The target is a DUF3284 domain-containing protein from Holdemania.

Target sequence: MKHTFHLRAAKEEVFDYFIDVLLQDVLAYTGQTLSRSQLKEGFTYRKNLSSNPKKPRIATVRLTEYHYPEHYAVIYTRDDFRKRAVYDLSDEPQGCRFVMTQQQEKKLRDESGALLWTVTESAEREGKPSLMTRLRMRTVVRQLRKRPKTAVVL

Starting binder: GFRTIVEEAMRRAAEKRAASMSPRARRRLERKMARLDRKGKTEEQIAQLAEVLLKSPDLERDLDRLADRIERA

Predicted starting complex, target first:
Amino acid sequence: MKHTFHLRAAKEEVFDYFIDVLLQDVLAYTGQTLSRSQLKEGFTYRKNLSSNPKKPRIATVRLTEYHYPEHYAVIYTRDDFRKRAVYDLSDEPQGCRFVMTQQQEKKLRDESGALLWTVTESAEREGKPSLMTRLRMRTVVRQLRKRPKTAVVL
Amino acid sequence: GFRTIVEEAMRRAAEKRAASMSPRARRRLERKMARLDRKGKTEEQIAQLAEVLLKSPDLERDLDRLADRIERA
């Protein structure tokens, strides 16, 4: 699945926002406080995807690609499921172009009974994001514009 | 499936206002946005409707008035 957004914010601002969200997720699930400069390709942590404490759904989260401020990719992996999420940003006259690409795979049995990773959601399927998704992204941009800018760490 | 960290952040950003909307108001908003989309209105025009409703104390009145103005534009 590929969704394209045209945002009235600089690509650096959007990238920083979602990287800060990633850092807060790491803190929430591991207790680790990281800065943006400590976040590198290969960074990995575990999180419980379930709100039900009796039925945990533990996934490994890995930052596989990280190219500030234009690109990053995250892989979520469980025993029978994996999802690759890719985020691409580029400049436009009025802000930036933000492209979210996702591919989902499950382990399914073939005719011989072997478990194989099977694509269940293709990265090549382009679609218009839902109206609620567009509303949510616009709310993110409003929140982003109200935040103090964080100094760039060299 | 599950939501990515980005998808969850987007939901949380909107959640405070969305939680105050009745299910009826949410469905009505979605129908009007879909109608405007089918009529070829721009994403900015459609987003103006959603922004009014996120801030409006009288959602039903403001929904109808703004949707009609965008449709006539």

All structures and binding outcomes described here were predicted by computer, not measured.

The first step, Glu44Asp in the binder's third helix, was predicted to be neutral. The glutamate had only grazed target Arg138, and the shorter aspartate made no lasting contact, so there was probably little to lose. The starting design remained the reference, meaning the best design so far, on which each new substitution was made.

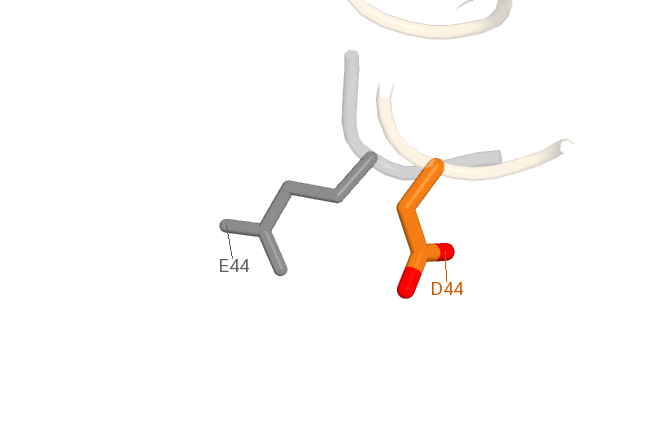
Glu44Asp with the old binder overlaid on the new pose; old side chains are gray, new ones orange and target residues blue, though none is near enough to appear here. The close-ups each come from a single predicted structure, whose polar contacts are dashed; the text goes by what most predictions agree on, which may be fewer bonds.

Ile5Leu, in the binder's first helix, left the modelled interaction about as strong as before. Leucine lost the contact with target Val21 but still lay against Leu22, Asp25 and Tyr76 and kept the backbone hydrogen bond to Tyr76. The site apparently accepted either branched hydrocarbon.

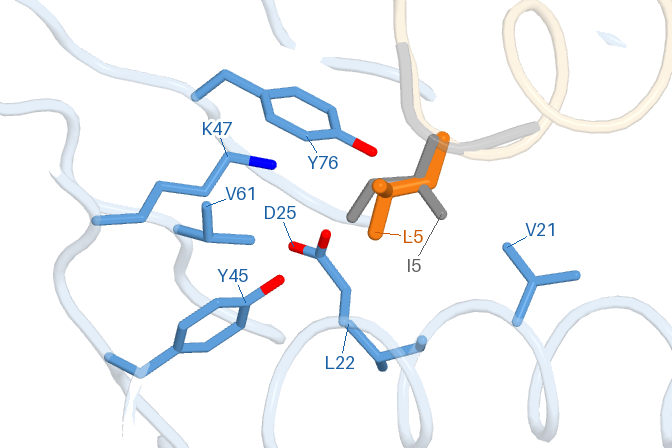
Ile5Leu among target residues including Val21, Leu22, Asp25 and Tyr76.

Further along that helix, Arg11Lys was computed to be neutral. Arginine had rested against target Arg136, putting two positive charges close together. Lysine kept both the contact and the charge, so the chemistry changed little.

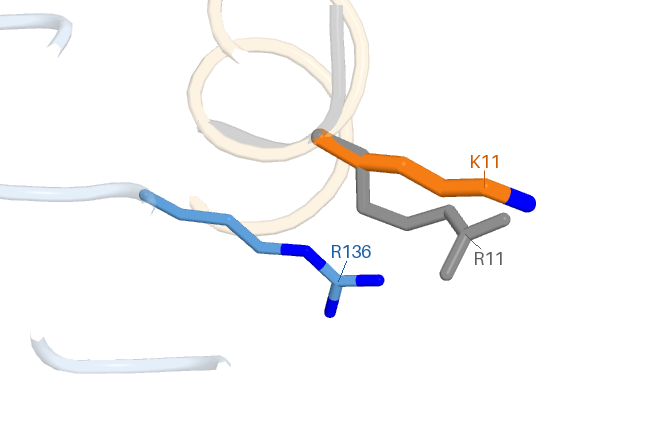
Arg11Lys beside target Arg136.

Arg11Thr also made no appreciable difference to the prediction. The small, uncharged threonine hardly reached target Arg136. Relief from repulsion may have offset the lost packing, or neither may have mattered much.

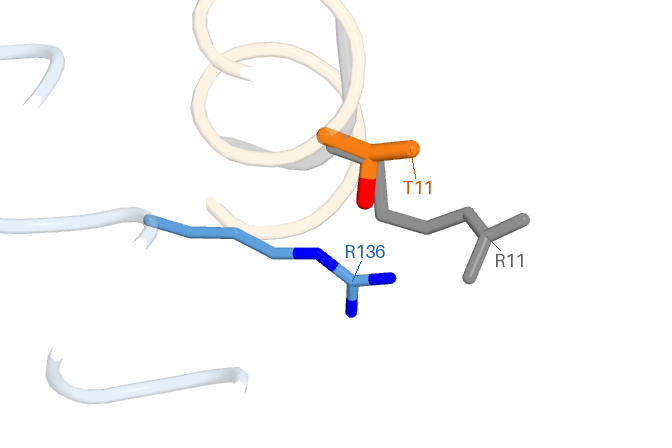
Arg11Thr beside target Arg136.

Ile5Pro was predicted to be deleterious. The variant could not be placed on the target with confidence, so its contacts are unknown. Proline lacks the amide hydrogen and restricts the backbone, which plausibly disturbed the stretch of helix where isoleucine had met target Val21, Leu22, Asp25 and Tyr76.

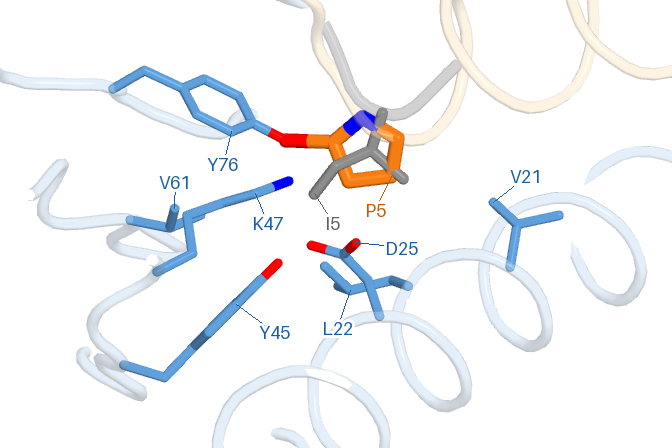
Ile5Pro with target residues including Val21, Leu22, Asp25 and Tyr76.

With Phe2Arg, in the binder's N-terminal loop, the modelled interaction got weaker. Phenylalanine had nestled among target Leu49, Tyr76, Phe81 and Lys83, with a backbone hydrogen bond to Lys83. No reliable pose emerged for the variant, but a positive charge is probably a poor match for a largely hydrophobic site bordered by lysine.

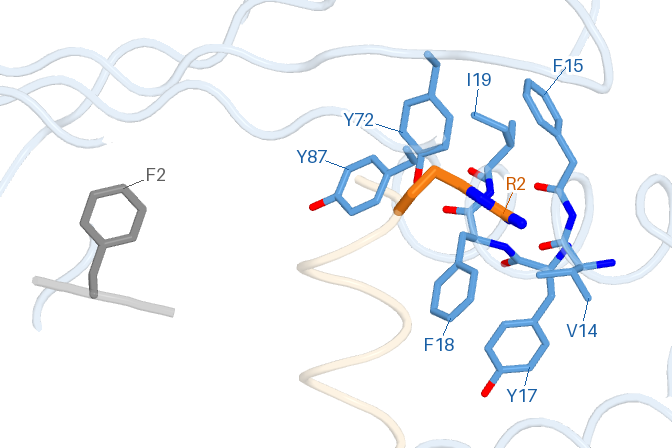
Phe2Arg overlaid on the earlier design's pose, with target residues including Phe15, Phe18, Tyr72 and Tyr87.

Leu54Glu, in the third helix, was computed to be favorable and became the reference. Leucine had merely leaned on target Arg142, whereas glutamate kept that contact and added a salt bridge, the likely source of the gain. Packing shifted elsewhere too: the binder's second helix gained contacts with target Ser130, Leu131 and Met132, while binder residues 43, 47 and 50 lost some.

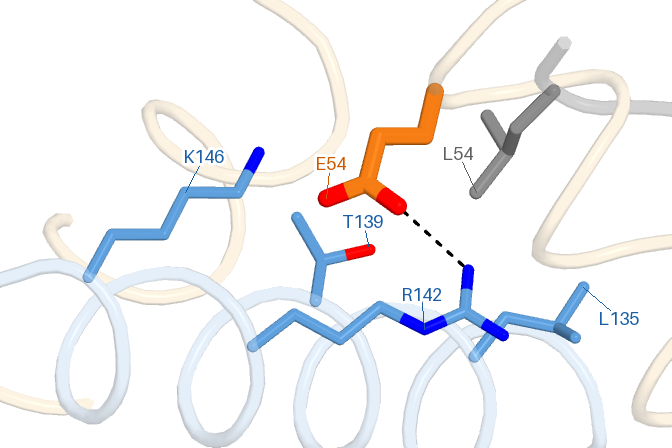
Leu54Glu with target Leu135, Thr139, Arg142 and Lys146.

Against that reference, Ile5His was predicted to be neutral and was not kept. Histidine still touched target Val21 and Leu22, left Asp25, reached Tyr72 and Tyr87, and formed hydrogen bonds to Tyr72 and Tyr76. Those bonds may have just repaid the cost of burying a more polar side chain.

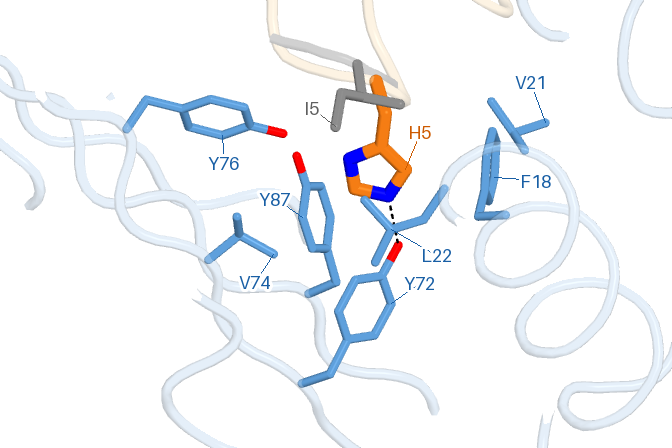
Ile5His among target residues including Val21, Leu22, Tyr72, Tyr76 and Tyr87.

The modelled interaction got stronger with Ala47Asp, in the third helix. Alanine had only brushed target Arg138 and Arg142, while aspartate formed a salt bridge with Arg138. Another acid facing this basic target helix seems to have improved the charge match, and Asp47 joined Glu54 in the reference.

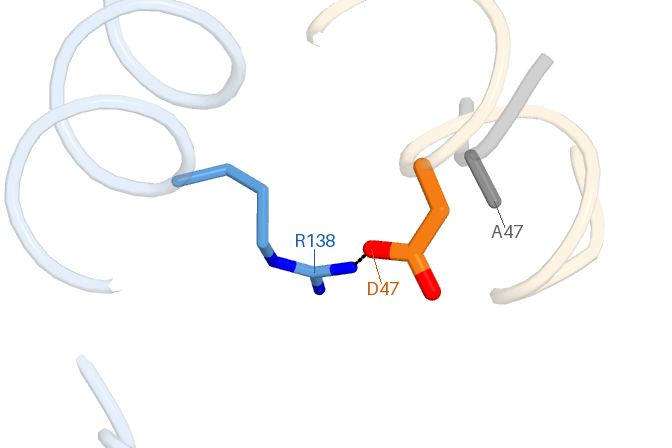
Ala47Asp beside target Arg138.

The next step, Arg11Asp, was computed to be unfavorable. Aspartate turned the like-charge pairing with target Arg136 into a salt bridge, but binder Glu15 lost its own bridge to that arginine, and binder Ala14 came away from target Arg136 and Thr139. Since lysine and threonine had been tolerated, the trouble may have been an acid competing for a partner already taken.

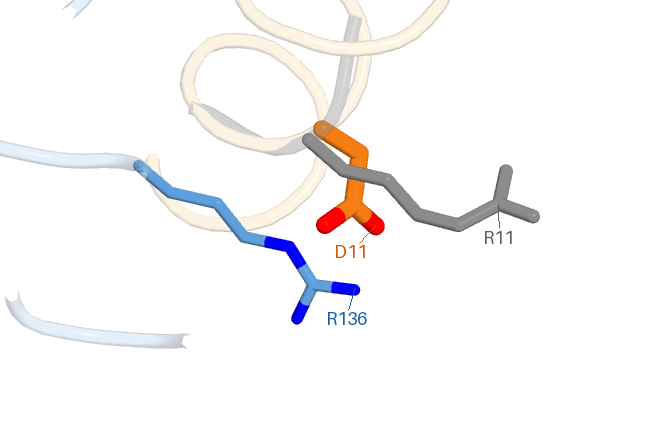
Arg11Asp beside target Arg136.

Ala18Leu, in the first helix, was predicted to be strongly beneficial and was carried forward. Neither side chain held a steady contact with the target in this comparison, so direct contacts do not explain the gain. Elsewhere, binder Ala13, Glu43 and Ile46 picked up target Val140, Arg134 and Leu131 respectively, while binder Met10 and Ala14 lost packing against target Arg136. Leucine may have altered how the binder's helices settled together.

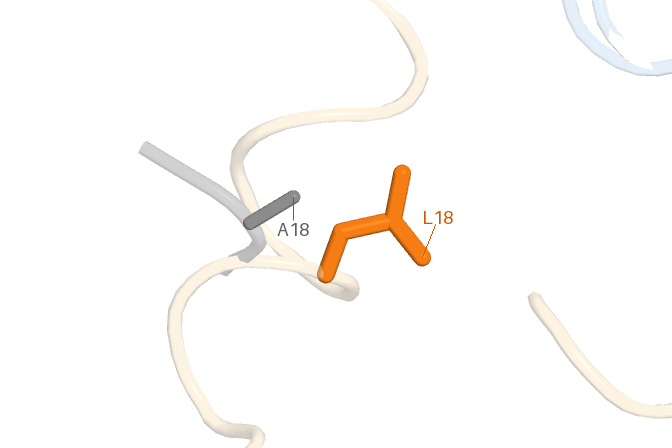
Ala18Leu, with no target residue near enough to be drawn.

In the second helix, Asp37Gly left the modelled interaction essentially unchanged, and the reference kept its aspartate. That residue had touched target Ser130 and Leu131 and hydrogen-bonded to the Leu131 backbone, whereas glycine scarcely met Leu131. Those contacts apparently contributed little overall.

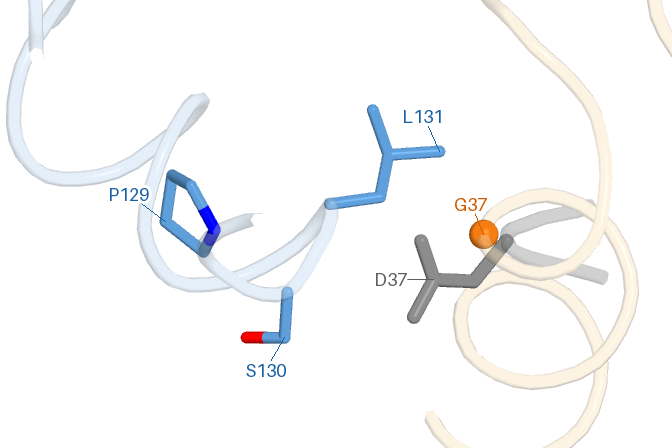
Asp37Gly with target Pro129, Ser130 and Leu131.

Lys55Asp, in the third helix, weakened the modelled interaction. The contacts do not account for this, since a lysine close to the like charge of target Arg142 gave way to an aspartate bridging both Arg142 and Lys146. Aspartate's low helix propensity, or crowding of negative charge beside binder Glu54, could have outweighed the new bridges.

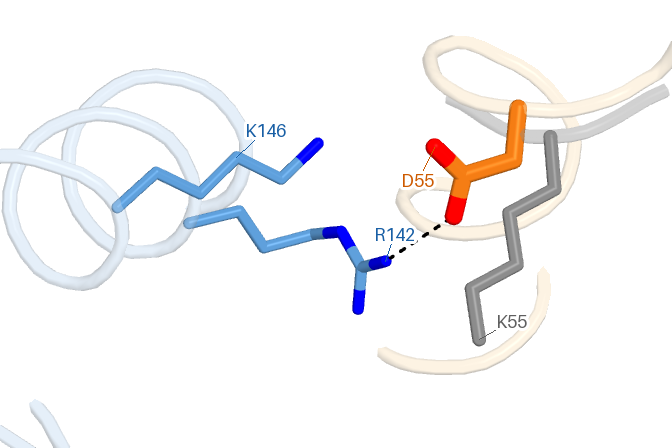
Lys55Asp with target Arg142 and Lys146.

Ala50Ile, in the same helix, was computed to be highly unfavorable. Both residues sat against target Arg138, and the contacts reveal no clear cause for so large a loss. A bulky, beta-branched side chain may have fitted badly where alanine let the helices approach closely.

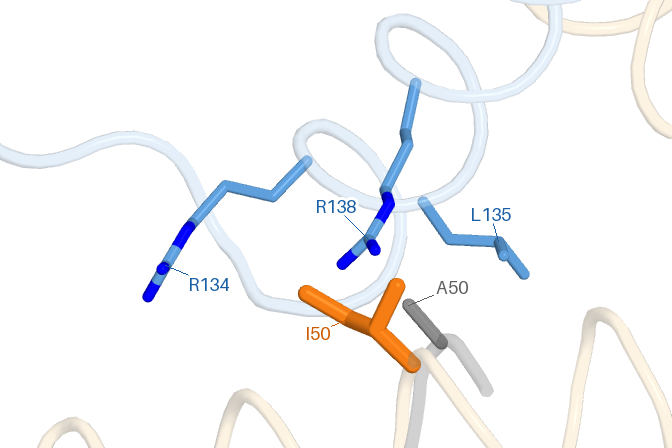
Ala50Ile with target Arg134, Leu135 and Arg138, the old binder overlaid on the new pose.

Back in the first helix, Met10His was predicted to be deleterious. Methionine had reached a hydrophobic cluster of target Phe18, Met100 and Met137. Histidine kept only Met137 of these and lay against Arg136, suggesting that a rigid polar ring could not fill the space as a flexible nonpolar chain had.

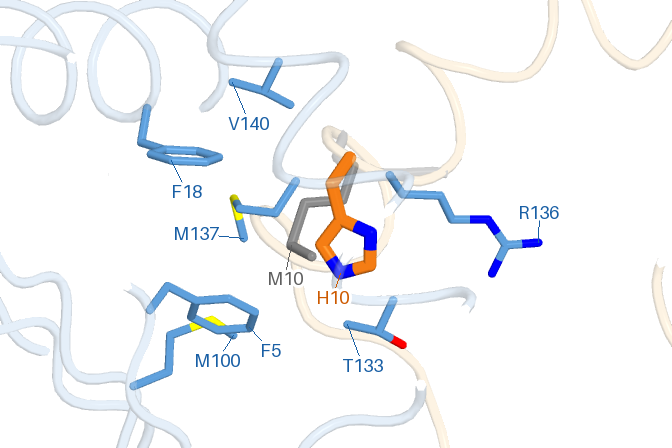
Met10His among target residues including Phe18, Met100, Arg136 and Met137.

The modelled interaction got much weaker with Leu36Glu, in the second helix. Leucine had packed against target Leu131, which glutamate hardly touched. The substitution probably both removed hydrophobic packing and put a charge in nonpolar surroundings.

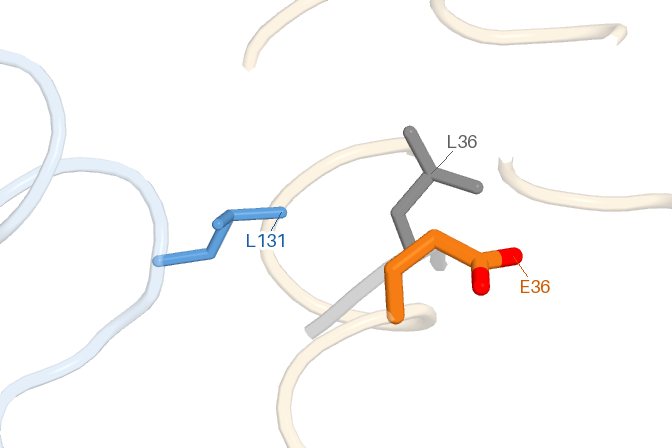
Leu36Glu beside target Leu131.

Lys41Val, in the loop between the second and third helices, was computed to be favorable and entered the reference. Both side chains contacted target Leu131, but a compact hydrocarbon presumably suited that leucine better than a long, charged chain did. Binder Leu49 also gained a contact with target Leu135.

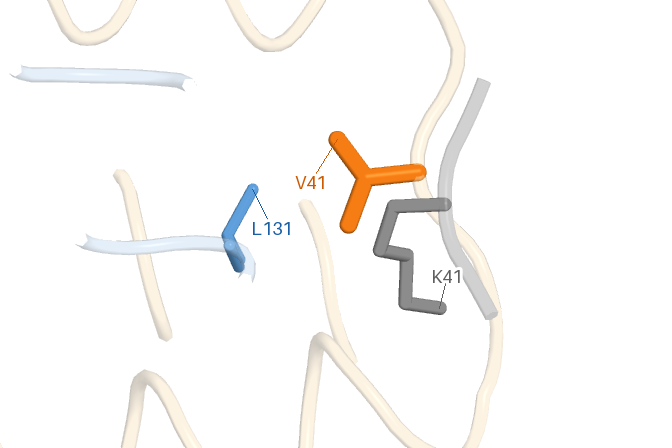
Lys41Val beside target Leu131.

For Ala13Leu, in the first helix, the prediction was neutral, so the reference stood. Alanine had touched target Thr139 and made a backbone hydrogen bond to Gln143, while leucine packed against Val140 and Gln143 instead. It looked like an even exchange.

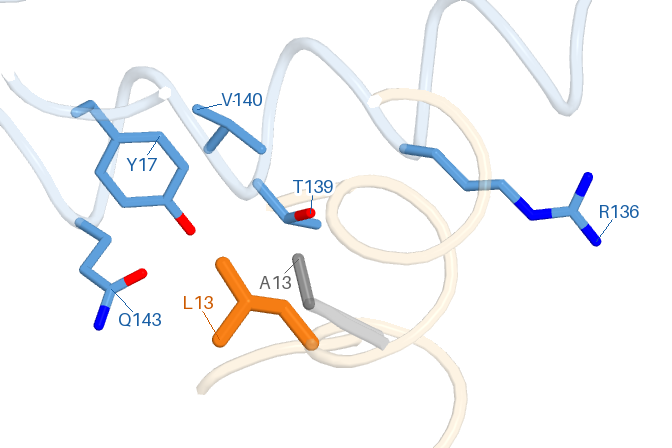
Ala13Leu with target residues including Thr139, Val140 and Gln143.

Lys55Thr was computed to be neither favorable nor unfavorable and was not retained. Threonine removed the positive charge near target Arg142 and made no persistent contact of its own. Together with Lys55Asp, this suggested that the apparent repulsion cost little.

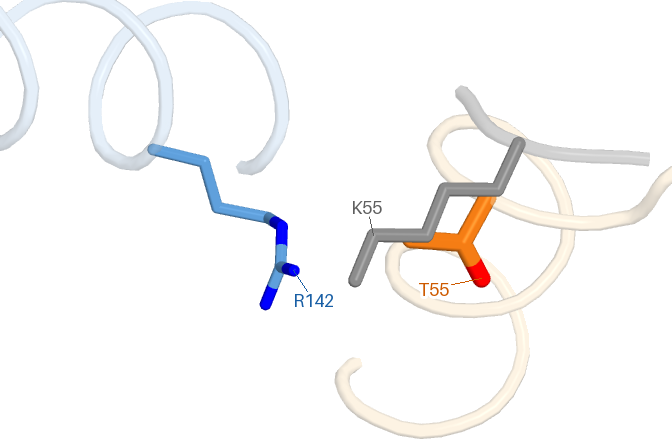
Lys55Thr beside target Arg142.

The best design overall carried Ala18Leu, Lys41Val, Ala47Asp and Leu54Glu. Its interface was predicted with confidence, and its modelled interaction was far stronger than that of the starting binder.

Final binder: GFRTIVEEAMRRAAEKRLASMSPRARRRLERKMARLDRKGVTEEQIDQLAEVLEKSPDLERDLDRLADRIERA

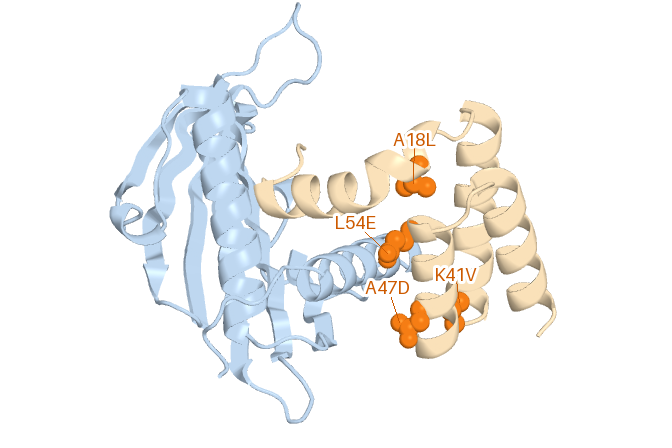
The final complex, with the target in pale blue, the binder in pale orange and the side chains that differ from the start as orange spheres.

For this target, the predictions favor a binder that combines hydrophobic anchors with a few well-placed acids. Near the binder's N-terminus, that means phenylalanine at position 2 against target Leu49, Tyr76 and Phe81, and methionine at position 10 against target Met100 and Met137. Binder position 5, facing target Leu22 and Tyr76, accepts isoleucine, leucine or histidine. Around target Leu131, the predictions favor nonpolar side chains at binder positions 36 and 41. They also strongly favor leucine over alanine at binder position 18, which touched target Met132 in the final model, although its benefit may be indirect. Along the target's basic helix, they favor acids at binder positions 47 and 54, the former pairing with target Arg138 and the latter with Arg142 and Lys146, with a small residue kept between them at binder position 50.

The predictions argue against arginine at binder position 2, proline at 5, histidine at 10 and, most strongly, glutamate at 36 and isoleucine at 50. They also argue against giving every target arginine an extra acid: aspartate at binder position 11 or 55 formed salt bridges and still weakened the modelled interaction.